# Tuning a nanobody against a thioredoxin family protein

How can one binder satisfy both greasy rings and a cluster of mixed charges? That is the problem posed by this site on a thioredoxin family protein from Phyllobacteriaceae. All structures here are computed, and every gain or loss in binding is a prediction that no experiment has checked.

Target: MVTRVSRRELLKRSGAFAACALALPCGATASDVAPPPLVAVAEPVEAPAIDLADIEGNMHATADYRGKVVVVSFWAAWCAPCRRELPSLARLKRNLPFDRFAILAINLGDGPDRIRDFLSRIDHEGLVIVGDERTVLAKPWNVYGLPVSYAVDPAGQIRFSALGALEWDAATVRDQLFSLAV

Starting nanobody: QVQLQESGGGLVQAGGSLRLSCAASGRTFSFYMMGWFRKAPGKEREFVAAILPGDGSTYYADSVKGRFAFSRDNAKNTVYLQMNSLKPEDTAVYYCVALLFGSPDNLGAEYFDYWGQGTQVTVSS

The predicted pose of the binder on its target:
């Protein structure tokens, strides 16, 4: 029987090292602190407008999401890292309060049938899947690679970005998103 | 933002072969769907071939399927169209085209944001 007490006792000892790391003399330098998964945008700007239908035919506009933290995540069916990360976005969505948070998963370039075929093979439960078959959002959102995601605060300002795939349901990601909900 | 430069056109006898190249400037080449269109005098621009980002899946117009082979080299920011068994009907100006994040649902000419200057292919009978 493996007890969790020895792990907790190790964490208590590591707490002293964490306090040392916060004091910054030795192991507290850059090597012991992982960079945050979401990167703060130096100059927050108004999120570009979105006015597109999801794959169920419901319209979504960025103005509808004022008062919420919105994750806007861009993907395409051919994008292998996008396929790998979308399930973690679905898990994140299910763990967020729906009254304060939203996730828009925006497909670039694929038509509805291709989107549905792709989604039939992955966990996407709870995600709002918006189709942008004509890729009209790529340029205004400065999307030049995939996957790329942005966190938009309740006032509609872009506050974080992520270039490349993440494990979206990680606690560190959730904590960064919650920092915007206040 | 992307500039495309075609090469490899020319005059060839029916049944012959040519290899067109298209070099792309700019970053993120691997995220572009690349394609070829052609325009013969008195005809509309015609889709020839597309190659997707990602796994490089290819799509061809029925008129060239089995005769043309499209490939990409992301390290060199270049695509190649191998044209075999050429017919007089293949005579046209061939345009390299690009669309960031394109898919097989975006094969009409109106979707492509970037167009090369074109290279003439002439197939004599």
């Amino acid at each position: 029987m493996v007890t969790r007490v020895s792990r907790r006792e190790l964490l208590k000892r590591s707490g002293a090292f964490a306090a040392c790391a916060l004091a910054l003399p030795c192991g507290a330098t850059a090597s012991d602190v992982a960079p945050p998964p979401l990167v703060a945008v130096a100059e927050p700007v108004e999120a570009p407008a979105i006015d597109l239908a999801d794959i169920e035919g419901n319209m979504h506009a960025t103005a509808d999401y004022r008062g919420k933290v919105v994750v806007v995540s861009f993907w395409a069916a051919w994008c292998a890292p996008c396929r790998r990360e979308l399930p973690s976005l679905a898990r994140l969505k299910r763990n967020l309060p729906f009254d304060r948070f939203a996730i828009l998963a925006i497909n670039l370039g694929d038509g509805p049938d291709r989107i549905r075929d792709f989604l039939s093979r992955i966990d996407h439960e709870g995600l709002v899947i918006v189709g942008d078959e004509r890729t009209v959002l790529a340029k205004p959102w400065n999307v030049y690679g995939l996957p790329v995601s942005y966190a938009v605060d309740p006032a509609g300002q872009i506050r974080f970005s992520a270039l490349g795939a993440l494990e979206w349901d990680a606690a560190t990601v959730r904590d960064q998103l919650f920092s915007l909900a206040v | 933002q992307v500039q495309l430069q075609e090469s490899g056109g020319g005059l060839v006898q029916a049944g012959g072969s040519l290899r067109l190249s298209c070099a792309a400037s700019g970053r993120t080449f691997s995220f572009y769907m690349m394609g070829w269109f052609r325009k013969a005098p008195g005809k509309e621009r015609e889709f020839v071939a597309a190659i997707l980002p990602g796994d490089g899946s290819t799509y061809y117009a029925d008129s060239v399927k089995g005769r043309f082979a499209f490939s990409r080299d992301n390290a060199k920011n270049t695509v190649y169209l191998q044209m075999n068994s050429l017919k007089p009907e293949d005579t046209a100006v061939y345009y390299c085209v690009a669309l960031l994040f394109g898919s097989p649902d975006n094969l009409g000419a109106e979707y492509f944001d970037y167009w090369g200057q074109g290279t003439q292919v002439t197939v004599s009978s």

Residues are numbered sequentially along each chain, not by an antibody scheme.

The site is mostly loops. At the start, the binder's Phe101, in CDR3, lies against the target's Trp78, Leu108, Ala138 and Val143 through Leu146. The binder's next few residues meet a polar patch that includes the target's Asp110, Arg114 and Glu133. Each variant is made from, and compared with, the best design so far.

## G54Q/Y111I

The binder's Gly54, in CDR2, grazes the target's Trp78, while its Tyr111, in CDR3, rests on the target's Arg134. What do glutamine and isoleucine do here?

Predicted affinity decreases, so the starting design stays. Gln54 gains packing on Trp78, but Ile111 has no lasting contact, and the loss at Arg134 may outweigh that gain.

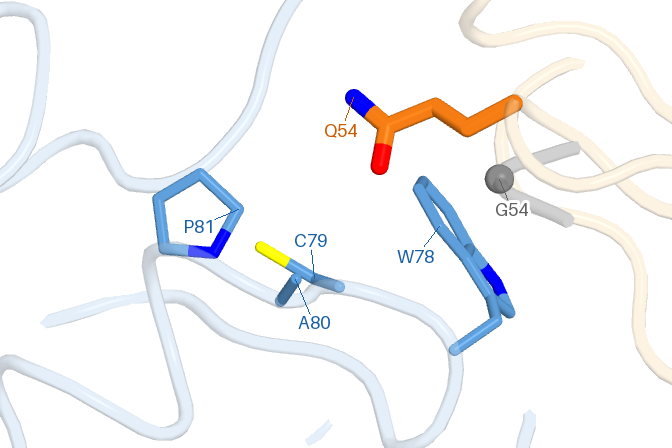
G54Q near the target's Trp78, with the old side chain gray, the new one orange and target residues blue. Only one of the repeated predictions is pictured each time, with dashes for its possible hydrogen bonds; the text counts only contacts that most of the models share.

## P53F/Y111E

Pro53, in CDR2, sits against the target's Trp78. Can phenylalanine replace it while glutamate takes over from Tyr111 beside the target's Arg134?

The pair is expected to hurt badly and is dropped. No reliable pose emerges, so contacts cannot tell us which edit is responsible.

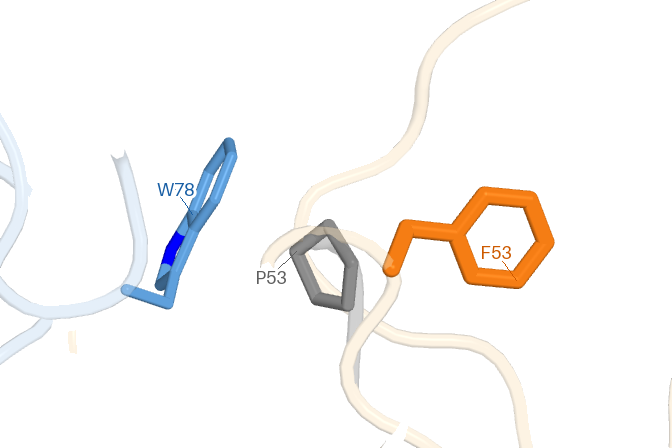
P53F overlaid on the earlier pose, beside the target's Trp78.

## F31M/G54L/G102K

Phe31, in CDR1, covers the target's Trp78, Gly145 and Leu146, and both Gly54 and CDR3's Gly102 brush Trp78. Is there room for these three replacements?

Predicted affinity falls steeply, and the variant is discarded. Its placement is uncertain, though giving two glycines sizeable side chains could crowd the interface.

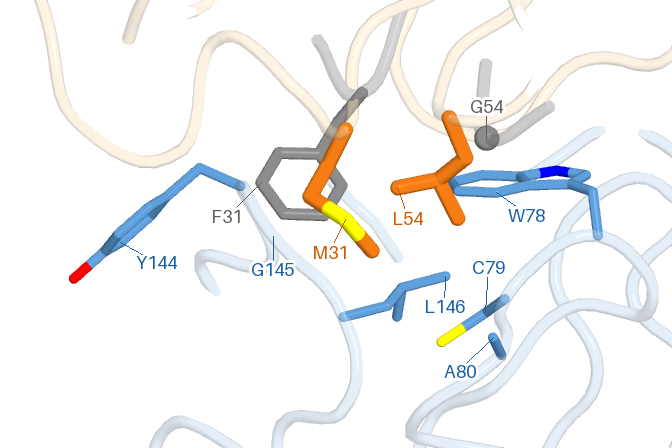
F31M and G54L near the target's Trp78, Gly145 and Leu146.

## D105Y/Y111H

Asp105, in CDR3, forms a salt bridge with the target's Arg114 and a hydrogen bond to its Gly111 backbone, but lies near its acidic Asp110 and Glu133. What if that charge goes and histidine replaces the binder's Tyr111 at Arg134?

This is expected to be a much weaker binder, with no dependable pose, and is set aside. The salt bridge may be worth more than the repulsion costs, although His111 clouds that inference.

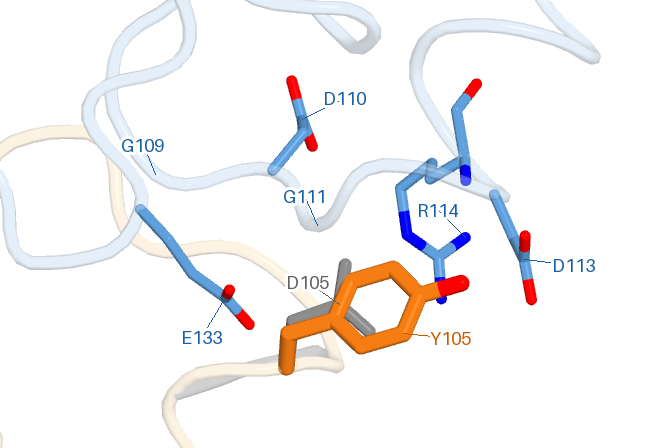
D105Y overlaid on the earlier pose, among the target's Asp110, Arg114 and Glu133.

## S103P/N106Y

In CDR3, Ser103 and Asn106 both hydrogen bond to the target's Gly109 backbone. Ser103 also touches the target's Asp110, and Asn106 bonds to its Glu133 backbone. How do two rings fare instead?

They are expected to hurt greatly and are not kept. The pose is unresolved, but proline cannot donate a hydrogen bond and may distort the loop.

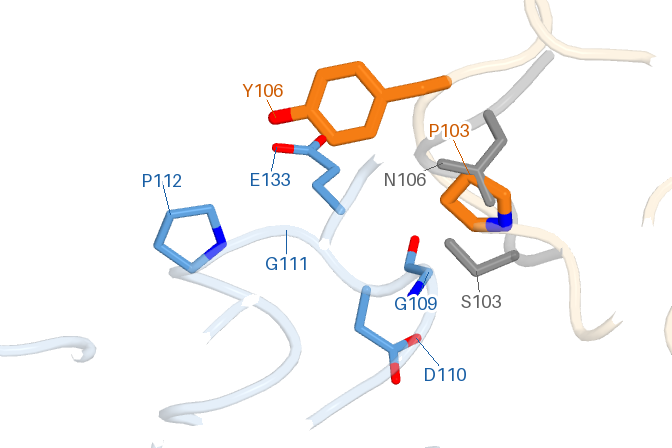
S103P and N106Y overlaid on the earlier pose, near the target's Gly109, Asp110 and Glu133.

## P53D/G102F

Pro53 presses on the target's Trp78, which Gly102 only skims. Will aspartate and phenylalanine suit these places?

Predicted affinity drops sharply, leaving the starting design ahead. With no trustworthy pose, we can only suspect that acid suits the ring poorly or that position 102 lacks space.

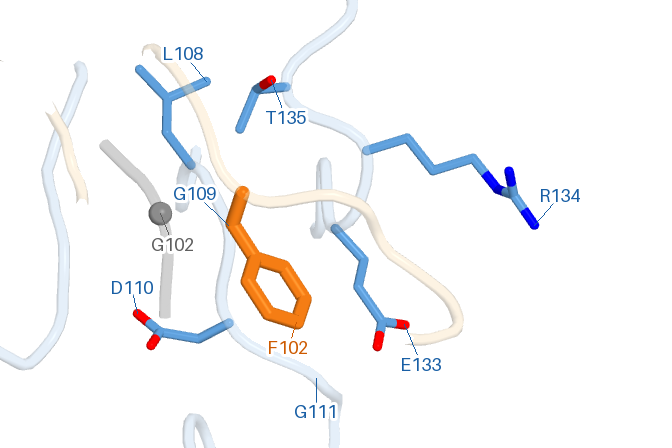
G102F overlaid on the earlier pose, near the target's Leu108, Gly109 and Glu133.

## L52I/D55E

Neither Leu52 nor Asp55, both in CDR2, holds a steady contact with the target. Can such conservative edits matter?

Predicted affinity increases, and this becomes the best design so far. Ile52 now packs on the target's Trp78, and Glu55 just reaches its Arg83. Altered branching and a longer acid could each contribute.

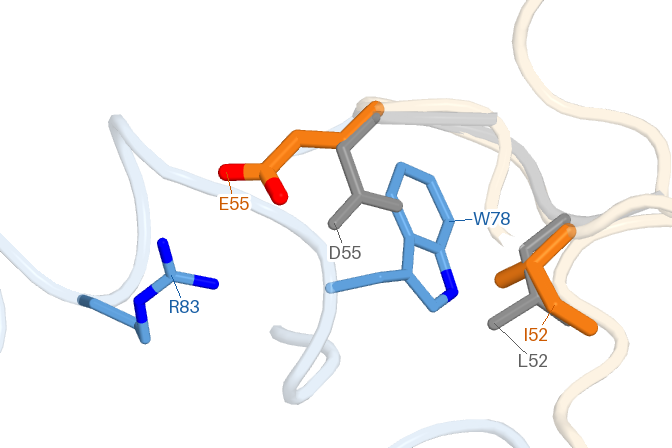
L52I and D55E with the target's Trp78 and Arg83.

## N106Y/Y111R

Asn106 bonds to the backbone of the target's Gly109 and Glu133, and Tyr111 leans on its Arg134. What happens with tyrosine and arginine?

The variant is expected to be a weaker binder and is passed over. Tyr106 packs on the target's Gly111 and Glu133 and hydrogen bonds to the latter, while Arg111 lies against Arg134 despite their like charges. The binder's Ser103 and Asp105 lose contacts, so the loop may fit less well.

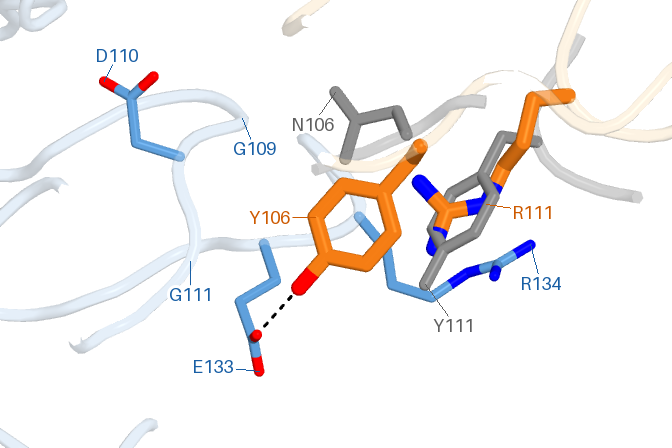
N106Y and Y111R near the target's Gly111, Glu133 and Arg134.

## G54E/Y111R

Gly54 scarcely meets the target's Trp78, and Tyr111 contacts its Arg134. What does charging both binder positions do?

Predicted affinity is essentially unchanged, so neither edit is adopted. Glu54 packs on Trp78, and Arg111 lies on Arg134 and bonds to the target's Glu133 backbone. Repulsion and lost backbone bonds from the binder's Ser103 and Asn106 may cancel these gains.

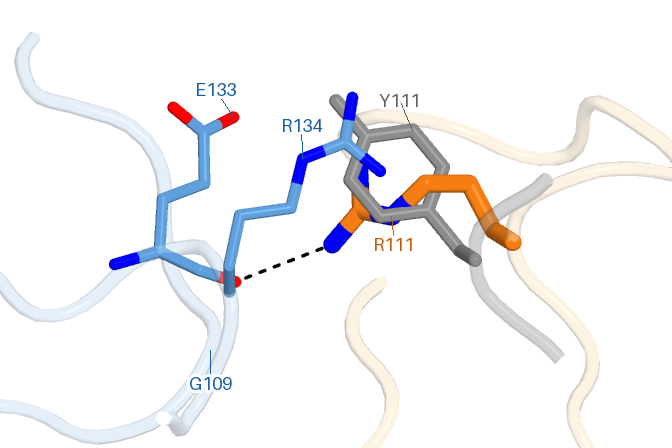
Y111R beside the target's Glu133 and Arg134.

## I52G/G54E

Ile52 rests on the target's Trp78, with Gly54 at the ring's fringe. Can the bulk move from one position to the other?

The move is expected to hurt severely and is rejected. Glu54 reaches Trp78, but Gly52 makes no stable contact, and the binder's Phe31 loses the target's Leu146. Since Glu54 was tolerated in the previous variant, removing the side chain at 52 is the likelier cause.

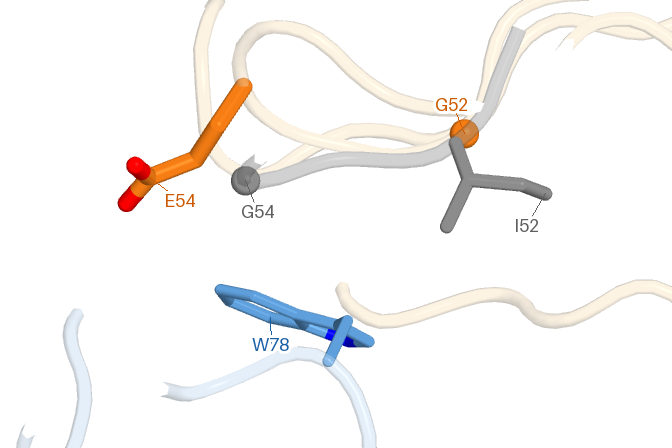
I52G and G54E around the target's Trp78.

## L99K/N106Y/Y111R

Leu99, in CDR3, has no consistent target contact. Asn106 holds the backbone of the target's Gly109 and Glu133, and Tyr111 meets its Arg134. Does adding lysine change how the N106Y/Y111R pair fares?

This time predicted affinity increases, and all three edits go forward. Lys99 hydrogen bonds to the target's Thr135, while Tyr106 and Arg111 make the same contacts as in that pair. Only L99K separates the two variants, so it earns the credit in this setting, probably by reaching a polar partner that leucine cannot use. Elsewhere, the binder's Arg27 settles on the target's Tyr144 as Thr28 leaves it, and Ile52 loses its packing on Trp78.

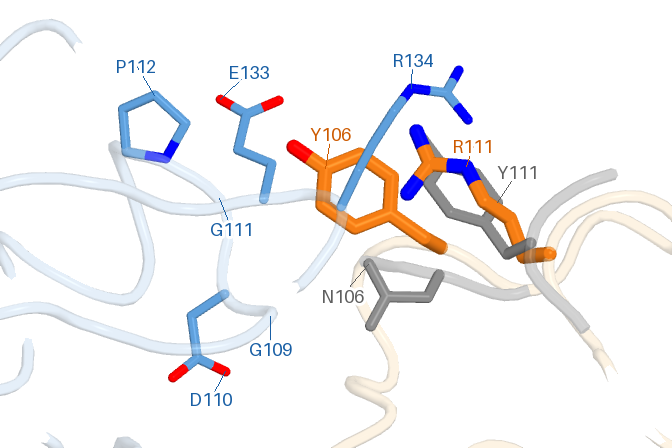
N106Y and Y111R with the target's Gly111, Glu133 and Arg134.

## R27M/L100Y

Arg27, in CDR1, and Leu100, in CDR3, both lie against the target's Tyr144. Would methionine and tyrosine serve that ring better?

A much weaker binder is expected, and neither edit is retained. No convincing pose is available to explain it, though crowding by Tyr100 and loss of arginine's charge are both possible.

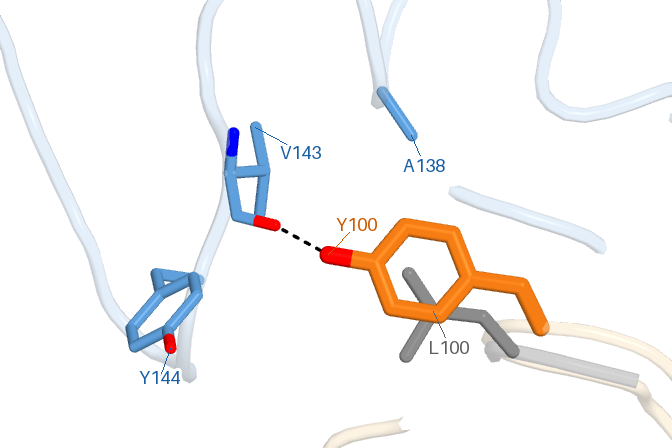
L100Y near the target's Ala138, Val143 and Tyr144.

## F31W/S103D

Phe31 now touches the target's Trp78 and Gly145, and Ser103 packs on and bonds to its Asp110. How about a bigger ring and an acid?

Predicted affinity plunges, and the variant is dropped without a credible pose. Asp103 would face another negative charge, and Trp31 may be too large.

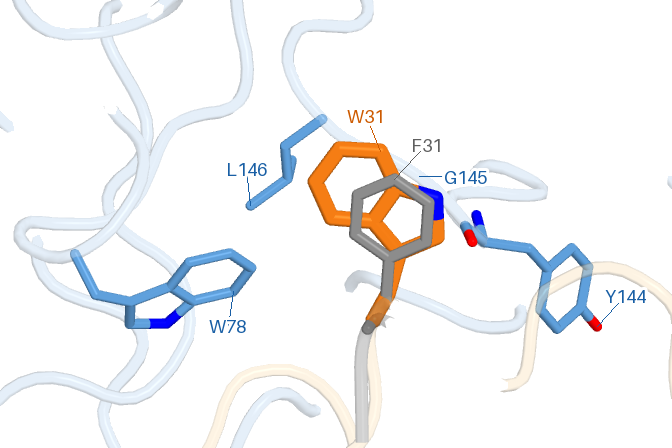
F31W among the target's Trp78, Tyr144, Gly145 and Leu146.

## R27F/R111Y

Arg27 packs on the target's Tyr144, and Arg111 sits against its like-charged Arg134. What if both become aromatic?

The edits are expected to hurt considerably, so both arginines stay. Tyr111 keeps the Arg134 contact without repulsion, but Phe27 fails to engage Tyr144. That points toward position 27, without isolating it.

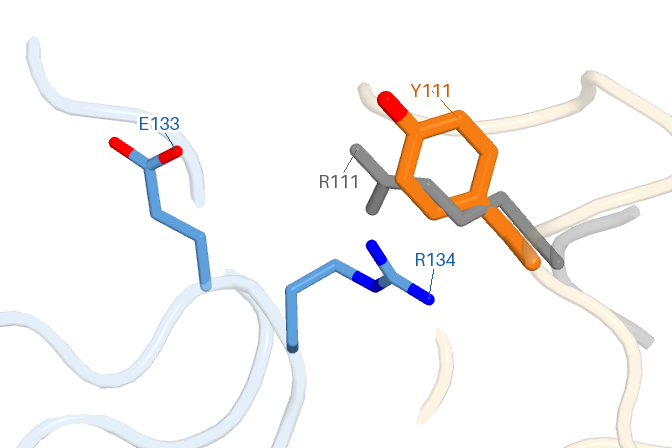
R111Y beside the target's Glu133 and Arg134.

## T28G/F31S

Thr28, in CDR1, no longer has a steady target contact, while Phe31 covers the target's Trp78 and Gly145. What comes of shrinking both?

The pair is expected to help and gives a new best design so far. Ser31 still touches Trp78 and adds a hydrogen bond to the target's Tyr144 backbone, while Gly28 brushes that tyrosine. The binder's Arg27 gains a bond to the target's Asn142, and Lys99 gains one to its Arg134 backbone. Smaller residues may let the loops settle closer.

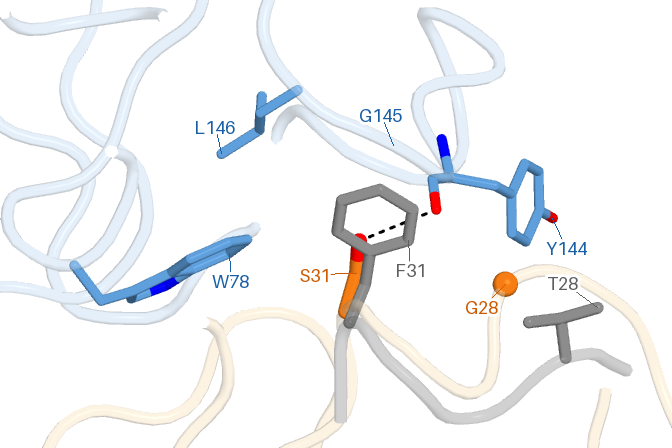
T28G and F31S near the target's Trp78 and Tyr144.

## S31F/R111Y

Ser31 contacts the target's Trp78 and Tyr144 backbone, and Arg111 rests on its Arg134. Should the original aromatics return?

Predicted affinity decreases, so they are not restored. Phe31 packs on the target's Trp78, Gly145 and Leu146, and Tyr111 on Arg134, but the backbone bonds from Ser31 and Lys99 disappear. Those bonds seem worth more than the added packing.

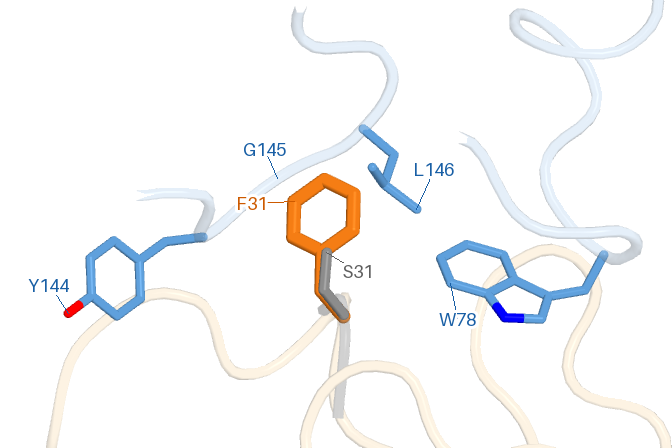
S31F with the target's Trp78, Tyr144, Gly145 and Leu146.

## I52L/R111N

Ile52 now barely reaches the target's Trp78, and Arg111 remains against its Arg134. Can leucine and a short neutral amide do the job?

This variant is expected to bind far more weakly and is discarded. Neither new residue holds a contact. The binder's Lys99 also loses both hydrogen bonds, and Tyr106 its packing on the target's Glu133, suggesting that a long side chain at 111 supports this patch. The edit at 52 may share the blame.

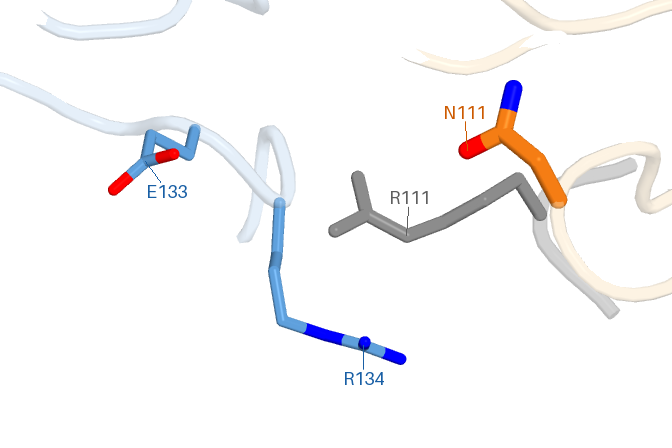
R111N near the target's Glu133 and Arg134.

## S31F/P53G/G54E

Ser31, Pro53 and Gly54 all border the target's Trp78, and Ser31 also bonds to its Tyr144 backbone. Does redistributing their bulk pay?

Predicted affinity falls a long way, and the edits are left behind. Phe31 again trades the backbone bond for packing, Gly53 only grazes Trp78, and Glu54 finds no partner. The binder's Arg27 and Lys99 each lose a hydrogen bond too. Losing proline's rigidity and contact may compound these costs.

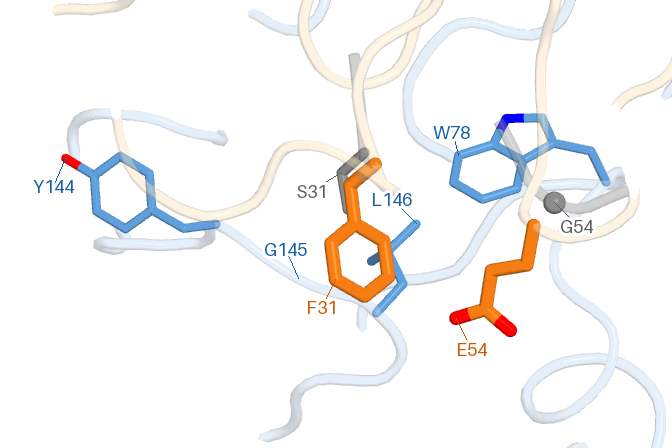
S31F and G54E near the target's Trp78 and Tyr144.

## What this target wants

The best design overall carries T28G/F31S/L52I/D55E/L99K/N106Y/Y111R. Its predicted affinity is far above the starting design's, and its interface is modelled with confidence.

Final nanobody: QVQLQESGGGLVQAGGSLRLSCAASGRGFSSYMMGWFRKAPGKEREFVAAIIPGEGSTYYADSVKGRFAFSRDNAKNTVYLQMNSLKPEDTAVYYCVAKLFGSPDYLGAERFDYWGQGTQVTVSS

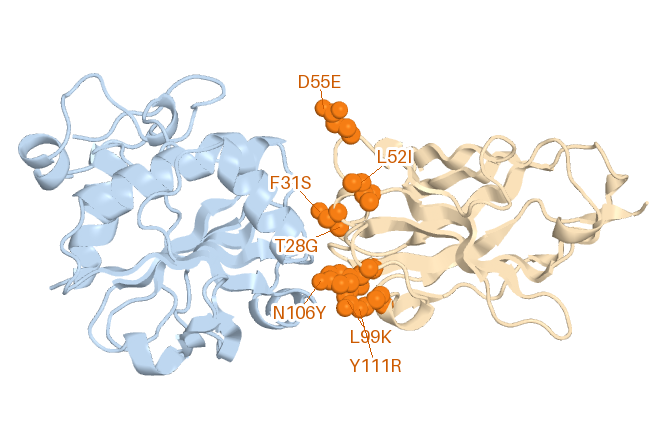
The final complex, with the target pale blue, the binder pale orange and side chains that differ from the start as orange spheres.

The predictions favor a nonpolar center ringed by hydrogen bonds. The binder's Phe101 spans the target's Trp78 to Tyr144 region, though it was never varied. Pro53 and probably Ile52 suit the Trp78 side, while Leu100 and Arg27 flank Tyr144. At 31, a small hydroxyl that reaches the target's backbone appears preferable to a large ring, at least alongside Gly28.

On the polar side, the best-supported choice is Lys99, reaching the target's Thr135 and Arg134 backbone. The models also favor a small donor at 103 for the target's Asp110, an acid at 105 for its Arg114, and a long side chain at 111 against its Arg134, even a positive one. Tyr106 meets the target's Glu133, but was part of a predicted gain only together with Lys99.

The predictions argue against replacing Pro53, stripping position 52, enlarging Gly102 or Leu100, shortening position 111, or giving up Arg27, Ser103 or Asp105. Each warning comes from combined edits, so it marks a risk rather than a proven cause.